The target was the bacterial phosphocarrier protein HPr, with the sequence: MDVVQNLKIMNKLGLHARAAAKIVELANSHRSKLYLKKDGHEVDGDSILSILTLACPRGSEVQARIVGEDSEQFMLALQDLFERRFGEHQ

The starting nanobody, numbered sequentially along its chain, had the sequence: ELQLVESGGGLVQAGGSLTVSCAASGFTFSDSLMHWSRQAPGKERELVATINRSGNAAYADTVKGRFTISRDNAKNTLYLQMNSLKPEDTAMYYCARYDDDTMRFSYWGQGTQVTVSG

Here is the predicted structure of the unmutated complex.
């Protein structure tokens, strides 16, 4: 099943290497496949380098598309990660 | 110290209902993303239900419409209400906290056995 949501980047440094790594580790904890899209450019959410090519500073929105049996659970966890600013204080 | 204690399991006839619970301590339960997982003998552990801090829930397709996850933040307790139980729901049920540092599920309890016969 496909689930699609727009997620807002709220941490100061944006979608940098450490934030990307947390997204990849979250993807590794689920069976569904994640894709992230910005400005018509879509990348695999299981590669740090691919995520970095999106260039998402604070205030950006990225579209997450998750495909698989646990897609709703993955999306709920991904939303929580964004809301927690990837564990960053700013 | 972090603790998760599951309880409420038992033997239930197919089509029946059961609620399992998980008492949590050693962390801020109200700020946590919580999960129920299950593991049948000889199979890998599978994620069943997830609930966020606000009480929004998500379910695996295999249990959607039959299971309800809920939380009581005043009692630091997580629940799974299981209805319309099937023999394939037979498993050890574990609650888990999602670890913000590793982005993996953290399990500390021994689980509670649910056995569905018939």
């Amino acid at each position: 099943m496909d689930v699609v949501q727009n997620l807002k980047i709220m941490n100061k440094l944006g979608l940098h290497a450490r934030a990307a790594a947390k997204i990849v580790e979250l993807a590794n904890s689920h069976r569904s496949k994640l894709y992230l899209k910005k400005d018509g450019h879509e990348v695999d959410g299981d590669s740090i380098l691919s995520i970095l090519t999106l260039a998402c500073p604070r205030g950006s929105e990225v579209q997450a598309r998750i495909v698989g049996e646990d897609s709703e659970q993955f999306m709920l966890a991904l939303q929580d990660l964004f809301e927690r600013r990837f564990g960053e204080h700013q | 110290e972090l603790q998760l204690v599951e309880s409420g399991g038992g033997l239930v006839q197919a089509g029946g209902s059961l609620t399992v619970s998980c008492a949590a301590s050693g962390f801020t339960f109200s700020d946590s993303l919580m999960h129920w997982s299950r593991q049948a003998p000889g199979k890998e552990r599978e994620l069943v239900a997830t609930i966020n801090r606000s009480g929004n829930a998500a379910y695996a397709d295999t249990v959607k419409g039959r299971f309800t996850i809920s939380r009581d933040n005043a009692k630091n307790t997580l629940y799974l209400q299981m209805n319309s139980l099937k023999p394939e729901d037979t498993a050890m049920y574990y609650c888990a906290r999602y670890d913000d540092d590793t982005m993996r599920f953290s399990y500390w309890g021994q689980g509670t056995q649910v056995t569905v016969s018939g």

All structures described here were computed models of the binder with its target, and all binding outcomes were predicted from them rather than measured.

The first design changed the binder from R to Q at position 53 in CDR2 and from T to V at position 102 in CDR3, and was predicted to bind far more weakly than the starting template. R53 had formed a salt bridge with target D80 and rested against target R84 despite their like charges, whereas T102 had only grazed target E25. The variant could not be placed reliably on the target. Loss of the salt bridge was a plausible cause, although the two substitutions could not be separated.

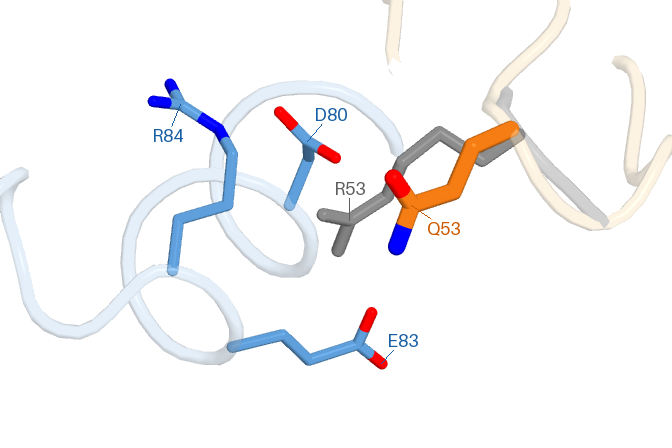
R to Q at position 53, with the old side chain in gray, the new one in orange, and target D80, E83 and R84 in blue. Only one of the repeated predictions is pictured each time, with dashes for its possible hydrogen bonds; the discussion ignores those that don't recur across predictions.

R to M at position 53, made alone, was expected to hurt. Methionine, long but uncharged, gave up the salt bridge to target D80 and retained only a marginal contact with target R84. Binder R104 also lost its salt bridge with target E25, so the cost may have extended beyond the substituted site.

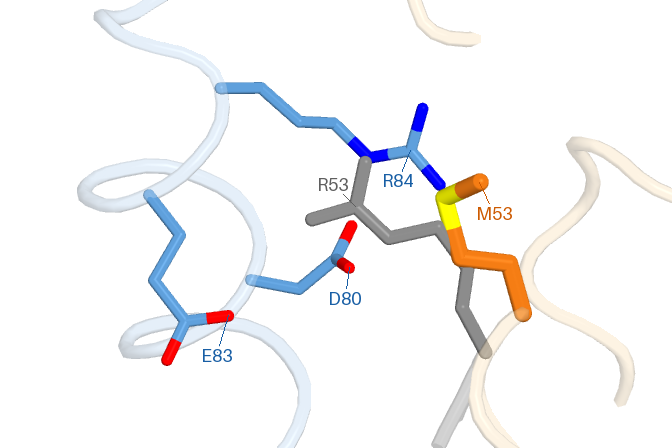
R to M at position 53, beside target D80, E83 and R84.

N to S at position 52 in CDR2 was predicted to be neutral, and the template was retained. Serine lay against target L76 as asparagine had, suggesting that this contact did not depend on the amide group.

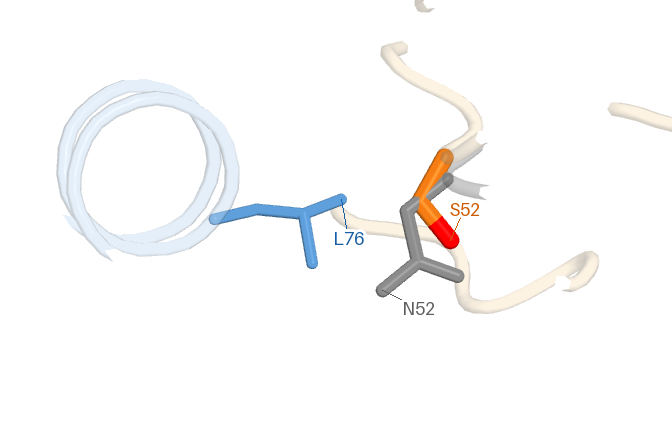
N to S at position 52, with target L76.

A design combining A to I at position 58 with Y to W at position 59, both in CDR2, was expected to be a much weaker binder. A58 had nestled against target E72, Q73 and L76, while Y59 had scarcely reached E72 and Q73. No dependable model of the new complex emerged. Both side chains grew, and crowding at the more closely engaged position 58 was one possible explanation.

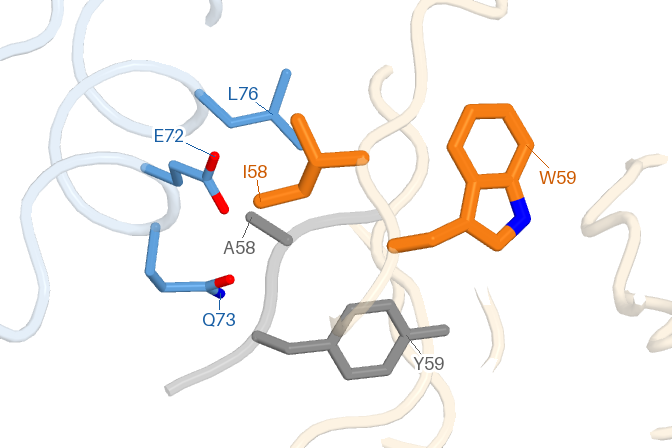
A to I at position 58 and Y to W at position 59, near target E72, Q73 and L76.

T to V at position 50 together with A to M at position 57, also in CDR2, was predicted to be strongly deleterious. T50 had sat against target Q73 and L76, and A57 at the fringe of L76. Valine removed a hydroxyl group and methionine added length, but the binding arrangement became uncertain and neither change could be singled out.

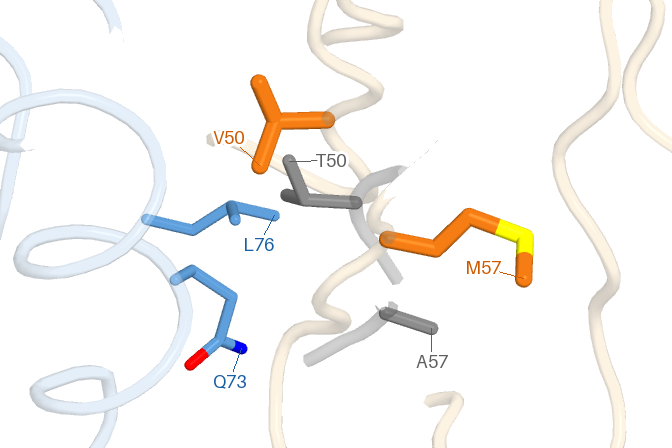
T to V at position 50 and A to M at position 57, with target Q73 and L76.

The single substitution T to F at position 50 was expected to hurt greatly. Threonine had fitted against the target helix at Q73 and L76, whereas the phenylalanine variant had no well-defined placement. The aromatic ring was probably too large for the available space.

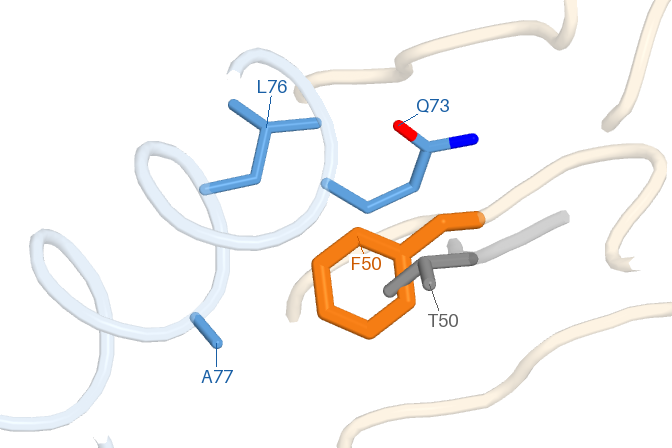
T to F at position 50, beside target Q73, L76 and A77.

With R to E at position 53, the nanobody was predicted to bind far more weakly. The substitution replaced the positive partner of target D80 with a negative charge, and the complex could not be modelled with confidence. Repulsion from D80 may have outweighed any attraction to target R84.

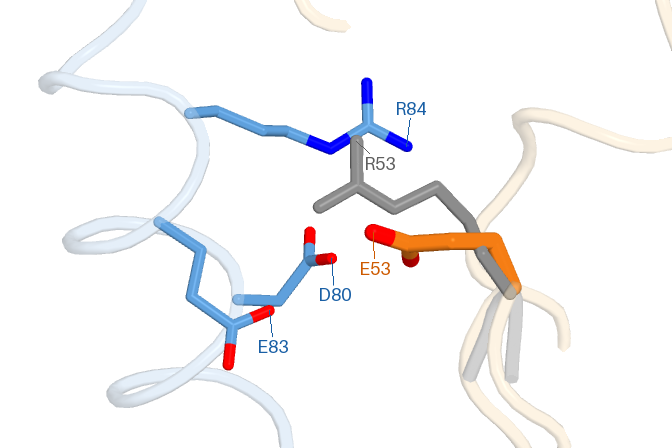
R to E at position 53, overlaid on the template's pose, with target D80, E83 and R84.

A to T at position 58 was predicted to be highly deleterious. The close fit of alanine against target E72, Q73 and L76 gave way to an uncertain binding arrangement. Because this substitution was made alone, it suggested that even a modest, branched enlargement was difficult to accommodate here.

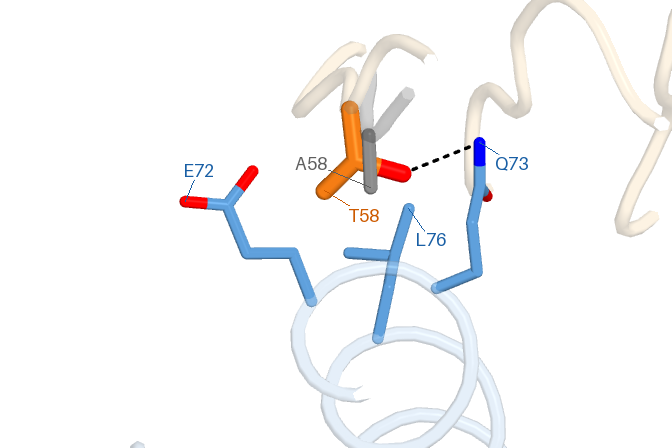
A to T at position 58, near target E72, Q73 and L76.

N to R at position 56 in CDR2 gave a design expected to be a stronger binder. Asparagine had only brushed target L76, whereas arginine settled against it. Although charged at its tip, arginine has a long aliphatic stem, which may have covered the leucine more effectively. This design became the template.

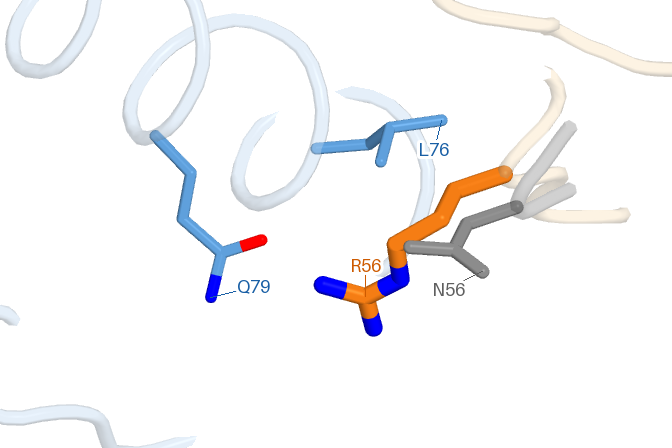
N to R at position 56, with target L76 and Q79.

Y to N at position 98 in CDR3 was predicted to be beneficial. Tyrosine had leaned on target L26, which asparagine hardly reached, so the local contact did not explain the gain. Elsewhere, binder L47 gained contact with target Q73, while binder D100 acquired a backbone hydrogen bond with target K22 and was no longer close to the like-charged target D80. Removing the bulky ring may have let the loop settle more favorably. N98 joined R56 in the template.

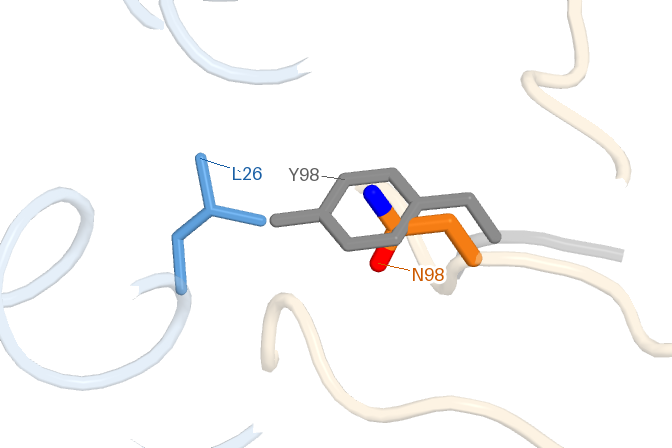
Y to N at position 98, beside target L26.

The design carrying M to L at position 103 in CDR3 was predicted to bind more weakly. Leucine preserved the contacts with target K22, L26 and L81 and the backbone hydrogen bond with S29, but no longer met E25. Backbone hydrogen bonds from binder R45 to target R31 and from binder D100 to target K22 also disappeared. The flexible, unbranched methionine appeared to suit this surface better.

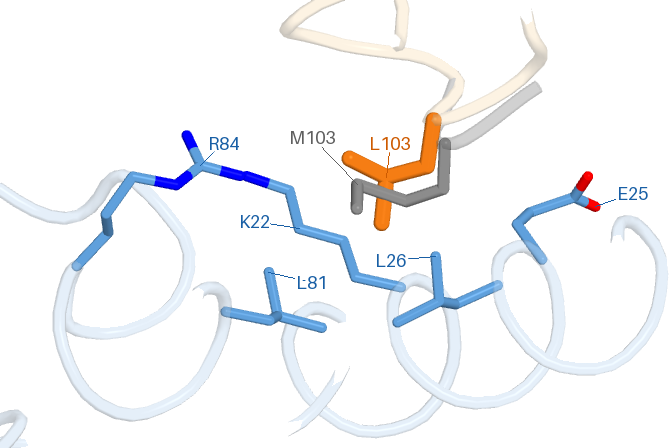
M to L at position 103, among target K22, E25, L26, L81 and R84.

L to I at position 33 in CDR1, paired with R to N at position 56, was expected to hurt. Isoleucine met target A77 and D80 as leucine had, while the restored asparagine largely withdrew from target L76. The reversion was the likelier cause, given the earlier result at position 56, although a contribution from I33 could not be excluded.

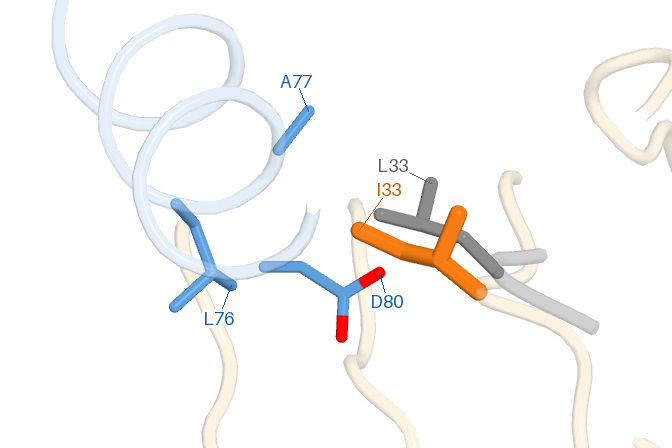
L to I at position 33, with target L76, A77 and D80.

R to H at position 53 and F to H at position 105 in CDR3 were together predicted to be neutral, and neither was carried forward. H53 replaced the salt bridge to target D80 with a hydrogen bond, shedding both the packing and the like-charge proximity to target R84. H105 kept the contact with target S29 but lost that with target H30. A polar link to D80 may therefore have sufficed, though the two substitutions could also have offset each other.

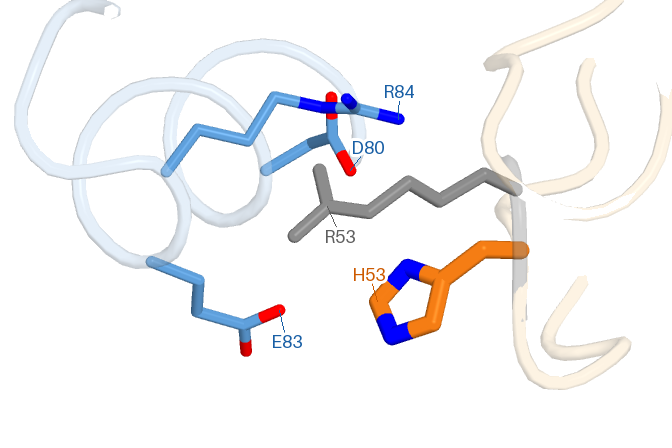
R to H at position 53, near target D80, E83 and R84.

R to V at position 104 in CDR3 was predicted to be deleterious. In this template arginine had only skimmed target S29, and valine made similarly faint contacts with target E25 and S29. These explained little, but the backbone hydrogen bond between binder D100 and target K22 was lost, suggesting an indirect effect on the loop.

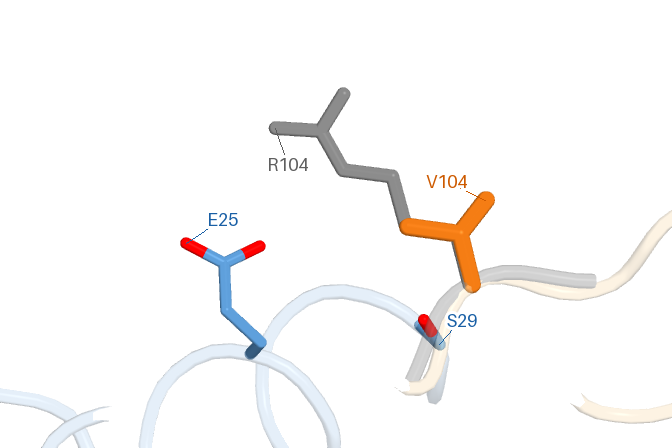
R to V at position 104, beside target E25 and S29.

A design with A to S at position 58 and R to K at position 104 was expected to be a far weaker binder. Serine retained the contacts of alanine with target E72, Q73 and L76, and lysine exchanged a glancing contact with target S29 for a salt bridge with E25. The contacts thus did not account for the result. The earlier designs at position 58 cast suspicion on serine, but its effect was not isolated.

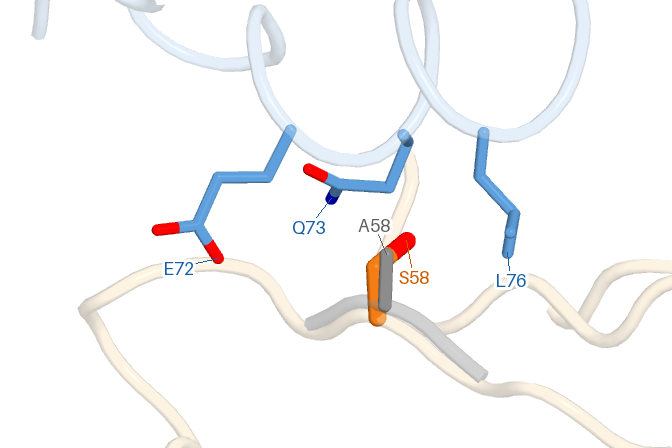
A to S at position 58, with target E72, Q73 and L76.

With A to T at position 57 and N to L at position 98, the nanobody was predicted to bind more tightly. Threonine, like alanine, remained at the edge of target L76, whereas leucine restored the packing against target L26 that asparagine had largely lacked. Leucine may have supplied a hydrophobic contact without the bulk of tyrosine, although the gain could be assigned only to the pair. Both substitutions entered the template.

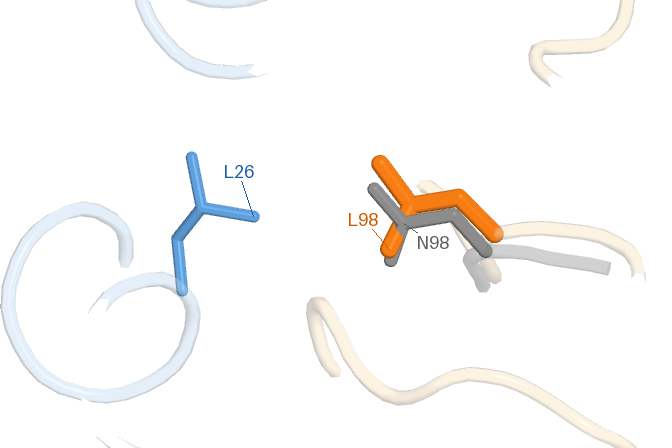
N to L at position 98, beside target L26.

A to N at position 58 was expected to hurt severely. Alanine had lain against target E72, Q73 and L76, and no trustworthy placement was obtained with asparagine. The larger, polar side chain was presumably a poor match for a space suited to a methyl group.

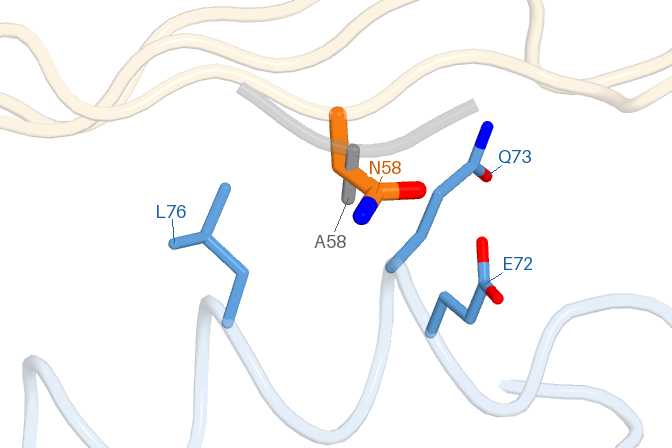
A to N at position 58, near target E72, Q73 and L76.

N to I at position 52 left predicted binding essentially unchanged and was not adopted. Isoleucine kept the contact with target L76 and added one with target D80. Together with the serine variant, this suggested a tolerant position at which extra contact brought little benefit.

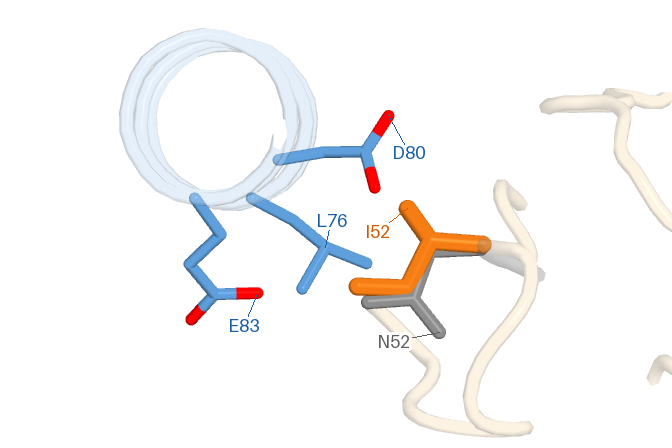
N to I at position 52, with target L76, D80 and E83.

The best design overall differed from the start by N to R at position 56, A to T at position 57 and Y to L at position 98. It was predicted to bind far more tightly than the starting nanobody, and its complex was modelled with confidence.

Its sequence was: ELQLVESGGGLVQAGGSLTVSCAASGFTFSDSLMHWSRQAPGKERELVATINRSGRTAYADTVKGRFTISRDNAKNTLYLQMNSLKPEDTAMYYCARLDDDTMRFSYWGQGTQVTVSG

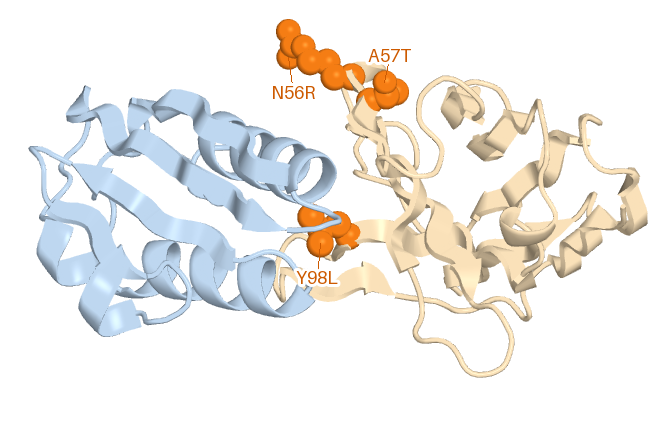
The final complex, with the target in pale blue, the binder in pale orange and the side chains that differ from the start as orange spheres.

Taken together, the predictions favored compact binder residues against the target helix bearing E72, Q73 and L76, specifically alanine at position 58 and threonine at position 50. Nearby, arginine was preferred to asparagine at position 56, while position 52 accepted polar or aliphatic side chains. Position 53 appeared to need a salt-bridging or hydrogen-bonding partner for target D80, beside which binder L33 covered A77. In CDR3, the favored arrangement placed methionine at position 103 and leucine at position 98 against target L26, the leucine having been tested only alongside T57, with F105 resting on target S29 and H30. Salt bridges surrounded these contacts in the final model, joining binder D31 and D100 to target R84, and binder E44, K64 and R104 to target R31, E72 and E25, respectively, although most were never varied. The predictions argued against larger or more polar residues at position 58, a bulky ring at position 50 or 98, an acidic or nonpolar residue at position 53, and shorter, branched replacements for M103 and R104.